# Mutating a nanobody against an acylphosphatase

The surface covered by this nanobody lay where a helix met the edge of a sheet in an acylphosphatase from the pseudomallei group. It offered hydrophobic side chains, a scattering of charges and a stretch of exposed backbone. All structures and binding effects described here were computed, not measured.

Target sequence: MSGDDLDERIETYYVRVRGVVQGVGFRHATVREAHALKLRGWVANLDDGSVEAMLQGSAPQIDRMLAWLRHGPPAAHVTEVTFEEHRTDKRFERFQQH

Starting nanobody: EVQLVESGGGVVQPGRSLRLSCAASGFRNRRNVLHWVRQAPGKGLEWIGNIFGFIIIDYNPSLKSLVTISRDDSTNTLYLQMNSLRAEDTAIYYCARDAALNVVNPLGGISSWGKGTLVTVSS

Folding the sequences together gives this model.
């Protein structure tokens, strides 16, 4: 069945993206990238101007998303991406914009 | 307890190569941002590069052609390969740990530092 290693295990990460990241199509672009990477979770704006996301998927999928989030869509100017493993039994069924 | 210990420093001739090691303990190095940073005598800190996860490796553009960062997760060890060493590469070399990818200021989130290892490039 699975000749794969443990890197296909599902992980969940809370992520915060800072910079010029609101009003630039960031959330829409994040949803599209997450779908391409087959990630589940959500993305939302915070009142302080940052973007937050919950990313659920395999470690390689999450790493590719983190790599993308460092740049975002063309109009964005990202300065920092923070991330933290979020321990949960919840399984997201899609990736949504909130 | 987080611990970072650099090794591999010493005296080398110009034009030679050297590989530095950083033994890490107290955390999973694949899930942390690991940096190499150096400080030449009388100078400020110079960020060399970092590594995170499977695919994220970034370098200071001015050093990119001279260095390679790699990691062995089975031994929790970070490496810095330096090639074509010059006298200006003489410095104390540090490994460091961060829980963030700081795009603009790579040193801005570093939480843990090693003691450093001295590299002297001289004839």

Numbering runs sequentially along each chain, without an antibody scheme. At the start, the binder's CDR1 loop met target E11, Y13 and D63, CDR2 lay along the target helix from A59 to R70, and CDR3 followed the target strand from T79 to F83. Each step was compared with its parent, the best design so far.

## Step 1: R to S at positions 30 and 31, F to S at position 54

In CDR1, R30 grazed target D7 and A59, while R31 formed salt bridges with target E11 and D63 and a hydrogen bond to Y13. In CDR2, F54 rested on target A59 and P60 and made a backbone hydrogen bond to D63. With serine at all three positions, the design ranked far worse and was dropped. It could not be placed reliably on the target. Losing R31's charge pairing was a plausible cause, but the mutations were not tested separately.

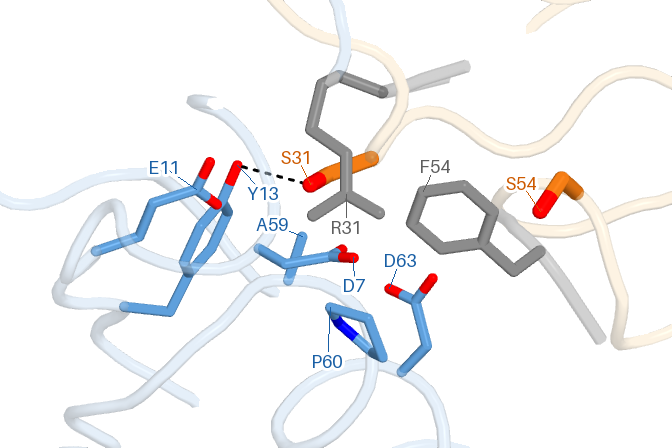
R to S at position 31 and F to S at position 54 near target E11, Y13, A59, P60 and D63, with old side chains gray, new ones orange and target residues blue. These views use one predicted model apiece and draw its polar contacts as dashes; the description keeps to bonds found in a majority of the models.

## Step 2: A to N at position 99

A99 in CDR3 made only faint contact with target F83. Asparagine outperformed it in silico, and this design became the parent. N99 hydrogen-bonded to the backbone of target F83 through both its own backbone and its side chain, probably fastening the loop to the strand's edge.

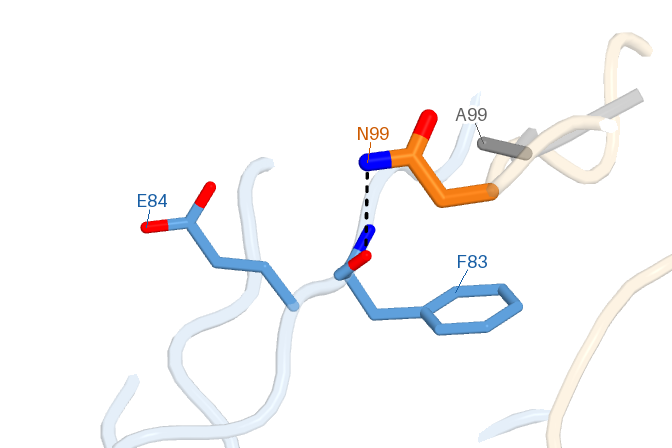
A to N at position 99, with target F83 and E84.

## Step 3: A to G at position 100

A100 in CDR3 sat against target E80 and T82. Removing its methyl group left the ranking about the same, so the parent stayed. G100 only brushed target V81, T82 and F83, while binder I55 gained contact with target P60. The methyl apparently contributed little.

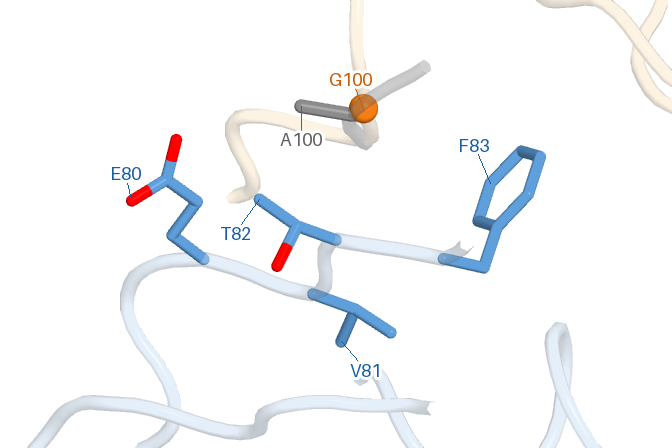
A to G at position 100, beside target E80, V81, T82 and F83.

## Step 4: N to Y at position 102

N102 in CDR3 leaned on target E80. Tyrosine made no clear difference to the prediction and was not kept. It touched the same residue, suggesting that the larger ring found nothing more to grip.

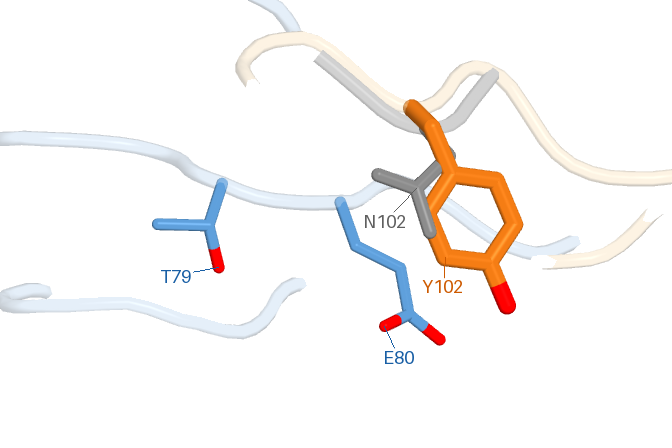
N to Y at position 102, with target T79 and E80.

## Step 5: R to T at position 28

R28 in CDR1 had no consistent contact with the target. The threonine variant ranked level with the parent, which was retained. T28 also lacked a steady partner, as expected of a position outside the main interface.

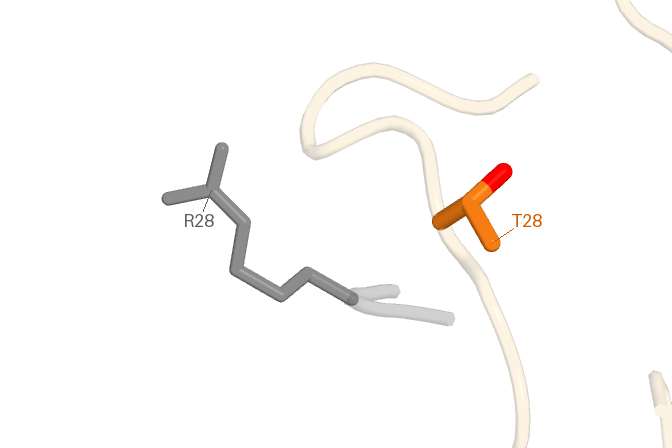
R to T at position 28, with the old binder overlaid on the new pose and no target residue near enough to draw.

## Step 6: N to L at position 99

Binder N99 was hydrogen-bonded to the backbone of target F83. Leucine, similar in size but nonpolar, was expected to reduce affinity and was discarded. L99 merely skimmed that residue, and binder V33 lost contact with it. The polar amide seemed to matter more than bulk.

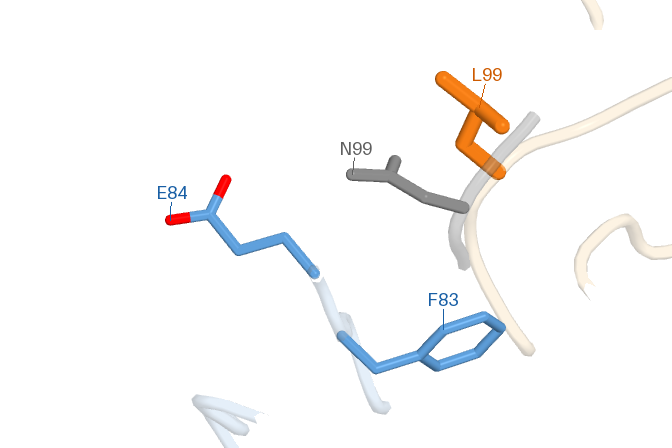
N to L at position 99, near target F83 and E84.

## Step 7: N to I at position 99

Isoleucine next replaced the same asparagine, CDR3's link to the target F83 backbone. It underperformed in silico, and N99 stayed. I99 made only glancing contact with target T82. The likely cost was again the missing hydrogen bonds.

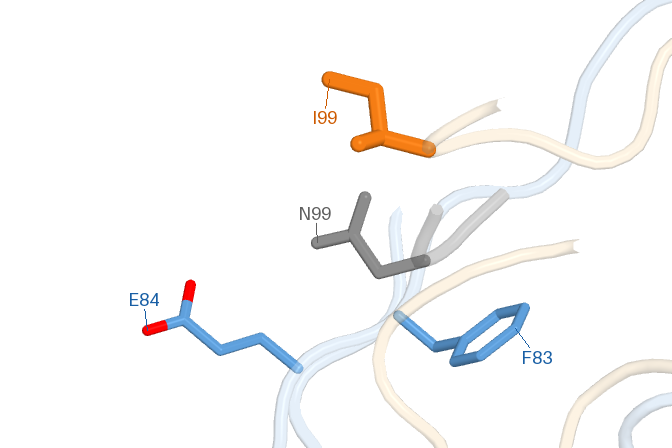
N to I at position 99, near target F83 and E84.

## Step 8: I to D at position 56

I56 in CDR2 nestled against A67 and R70 on the target helix. Aspartate ranked far worse and was rejected. D56 still touched both and even formed a salt bridge with R70. Elsewhere, binder V33 lost target F83, and binder F54 lost target A59 and D63. The new charge pair probably could not repay the cost of stripping water from a carboxylate at a spot suited to hydrocarbon.

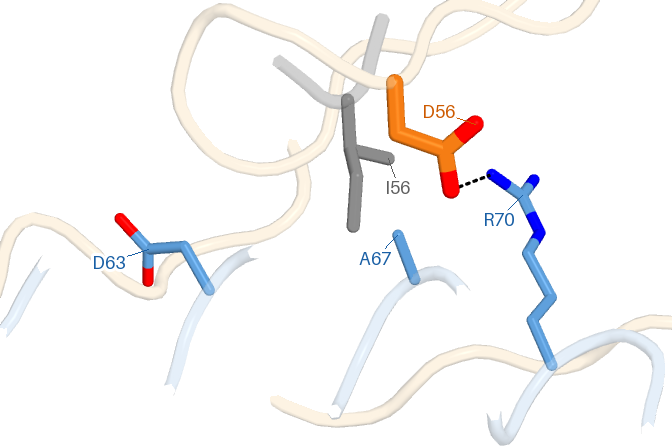
I to D at position 56, with target D63, A67 and R70.

## Step 9: N to S at position 99

Binder N99, bonded to the backbone of target F83, was exchanged for a smaller polar residue. Serine ranked worse, leaving the parent in place. S99 hardly reached F83. Polarity alone appeared insufficient without asparagine's length and geometry.

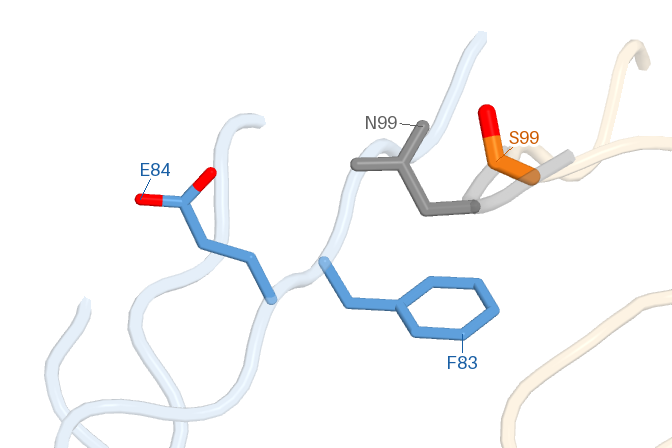
N to S at position 99, beside target F83 and E84.

## Step 10: I to T at position 56

Binder I56 lay against target A67 and R70, and threonine offered similar branching in a smaller, more polar form. The mutation was expected to reduce affinity and was not adopted. Both contacts became marginal, suggesting that the site needed isoleucine's fuller nonpolar surface.

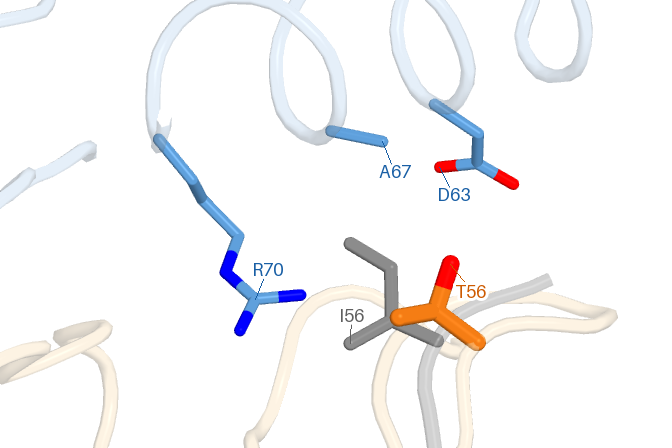
I to T at position 56, with target D63, A67 and R70.

## Step 11: A to G at position 100, L to M at position 101, V to Y at position 103

In CDR3, A100 touched target E80 and T82. Binder L101 contacted target R70 and F83 and paired backbones with V81, while binder V103 touched and paired backbones with target T79. The triple mutant underperformed the parent in silico and was set aside.

Those backbone pairings survived, and Y103 also reached target R70 and V78. However, G100 made only light contact, M101 lost leucine's packing, and binder F54 lost target A59 and D63. The losses may have outweighed the gains, though no single mutation could be blamed.

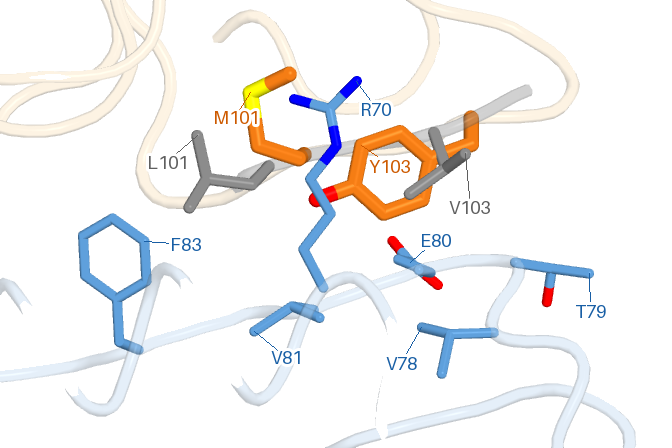
L to M at position 101 and V to Y at position 103, with target R70, V78, T79, V81 and F83.

## Step 12: I to M at position 56

Flexible, unbranched methionine replaced binder I56 against target A67 and R70. It ranked far worse, so isoleucine remained. M56 kept only the A67 contact, and binder F54 lost target A59. These changes hardly explained so large a drop, but the variants together suggested that shape mattered here as well as hydrophobicity.

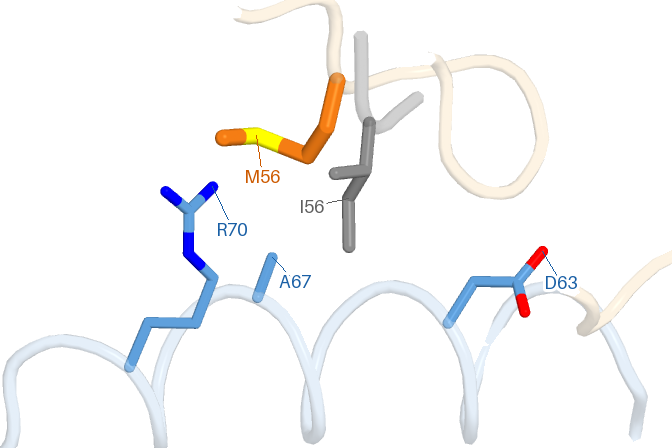
I to M at position 56, near target D63, A67 and R70.

## Step 13: L to V at position 101

Binder L101 spanned target R70 and F83 while its backbone bonded to target V81. Shortening it to valine was expected to reduce affinity, and the parent stood. V101 kept the backbone bond and the R70 contact but no longer reached F83. A short side chain branching near the backbone probably fitted this space poorly.

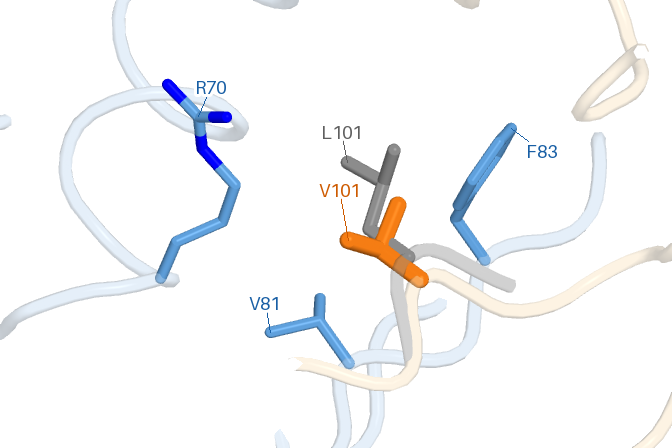
L to V at position 101, with target R70, V81 and F83.

## Step 14: D to E at position 58, A to G at position 100, V to Y at position 103

D58 in CDR2 formed a salt bridge with target R70. In CDR3, A100 met target E80 and T82, and V103 lay on target T79, bonded to its backbone. This combination ranked better, and all three mutations were carried forward.

E58 preserved the salt bridge, and G100 touched the strand lightly. Y103 kept the backbone bond while spreading over target R70, V78, T79 and E80. Elsewhere, binder I56 gained target L66, binder L101 lost target R70, and binder R28 came near the like-charged target R9. The longer acid and broader ring may both have helped, but neither was tested alone.

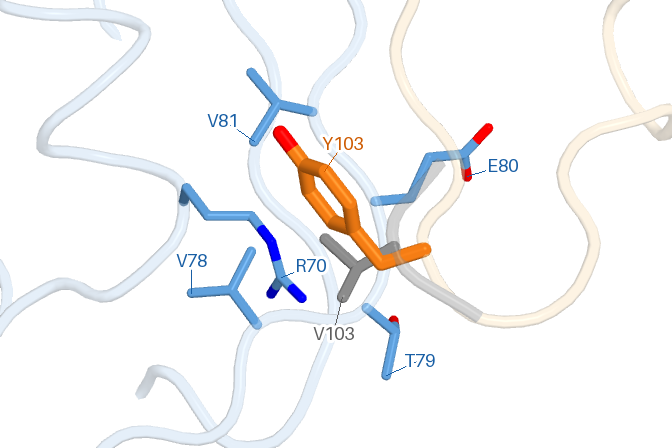
V to Y at position 103, with target R70, V78, T79, E80 and V81.

## Step 15: L to M at position 101

In the new parent, L101 touched target F83 and paired backbones with target V81. Methionine performed about equally in silico and was not kept. M101 retained only the backbone bond, suggesting that leucine's contact with F83 was worth little by itself in this parent.

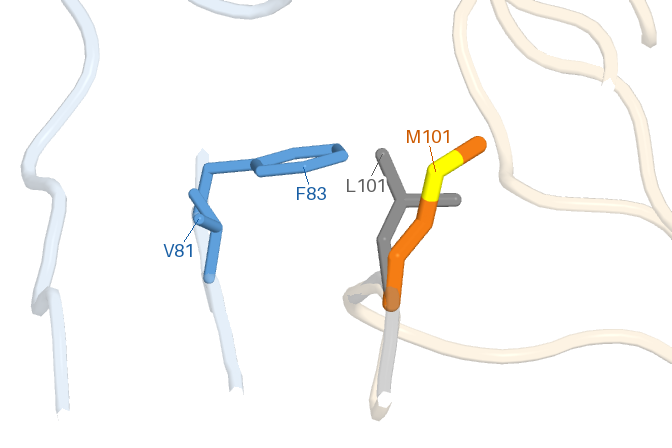
L to M at position 101, beside target V81 and F83.

## Step 16: L to W at position 101

The same leucine, against target F83 and bonded to V81, was changed to tryptophan. The design ranked far better and became the parent. W101 kept the backbone bond and contacted target L66, R70, V81 and F83. Its broad ring probably filled the space between helix and strand as the smaller residues could not.

Binder I56 gained contact with target R70, and hydrogen bonds formed from binder Y103 to target R70 and from binder N99 to the target F83 backbone. Binder F54 lost target A59, P60 and D63, so those contacts appeared dispensable here.

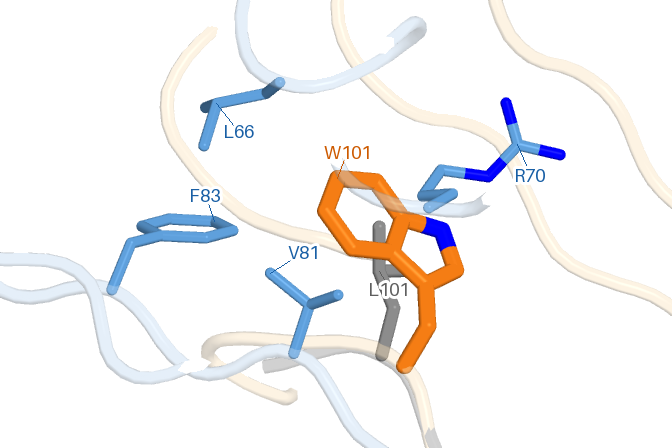
L to W at position 101, among target L66, R70, V81 and F83.

## Step 17: E to L at position 58

Binder E58 paired its negative charge with target R70. Leucine was expected to reduce affinity sharply and was rejected. L58 still touched R70 but could form no salt bridge, which was the likely reason. Renewed contacts from binder F54 to target P60 and D63, and from binder N102 to target E80, did not compensate.

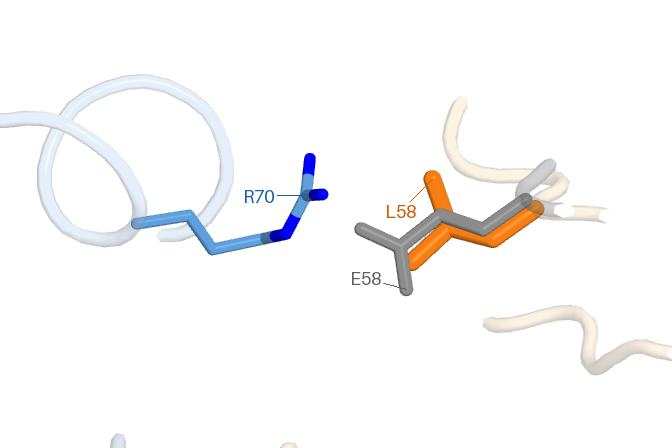
E to L at position 58, with target R70.

## Step 18: Y to F at position 103

Binder Y103 hydrogen-bonded to target R70 and lay on target T79, paired with its backbone. Removing the hydroxyl left the ranking essentially unchanged, and tyrosine stayed. F103 kept the backbone bond and rested against target R70, V78 and T79, suggesting that ring packing could stand in for the hydroxyl's bond.

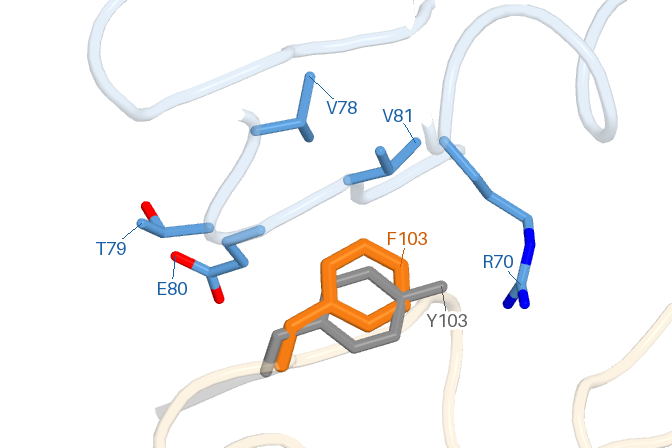
Y to F at position 103, with target R70, V78, T79, E80 and V81.

## The resulting design

The best design overall came from step 16. It carried D to E at position 58, A to N at position 99, A to G at position 100, L to W at position 101 and V to Y at position 103. It ranked far better than the start, with a confidently predicted interface.

Final nanobody: EVQLVESGGGVVQPGRSLRLSCAASGFRNRRNVLHWVRQAPGKGLEWIGNIFGFIIIEYNPSLKSLVTISRDDSTNTLYLQMNSLRAEDTAIYYCARDNGWNYVNPLGGISSWGKGTLVTVSS

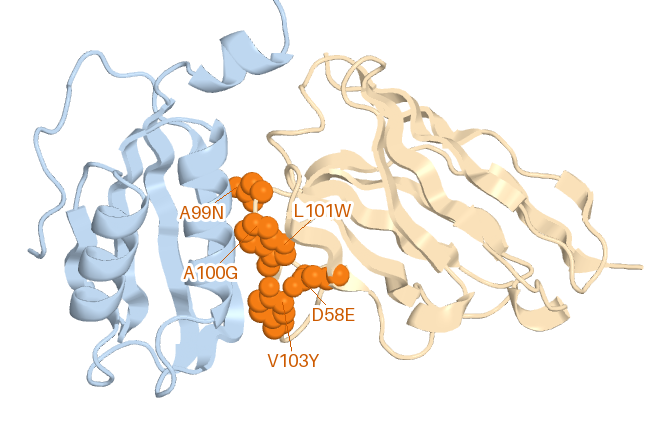
The whole final complex, with the target pale blue, the binder pale orange and side chains that differ from the start as orange spheres.

## What this target wants from a binder

The predictions favored a CDR3 that paired backbones with target T79, V81 and F83. Along that loop they preferred asparagine at position 99 for hydrogen bonding and tryptophan at 101 to bridge helix and strand. Tyrosine and phenylalanine served about equally at 103, and binder positions 28, 100 and 102 tolerated the mutations tried.

On the helix, they favored isoleucine at binder position 56 and an acid at 58 facing target R70. They also favored keeping binder R30, R31 and F54, although these were tested only as a group. In the final model, those arginines formed salt bridges with the acidic patch of target D7, E11 and D63.

The predicted changes to avoid were shortening binder position 101 to valine, removing the amide at 99 or the charge at 58, and putting a polar or unbranched residue at 56, even one that added a salt bridge.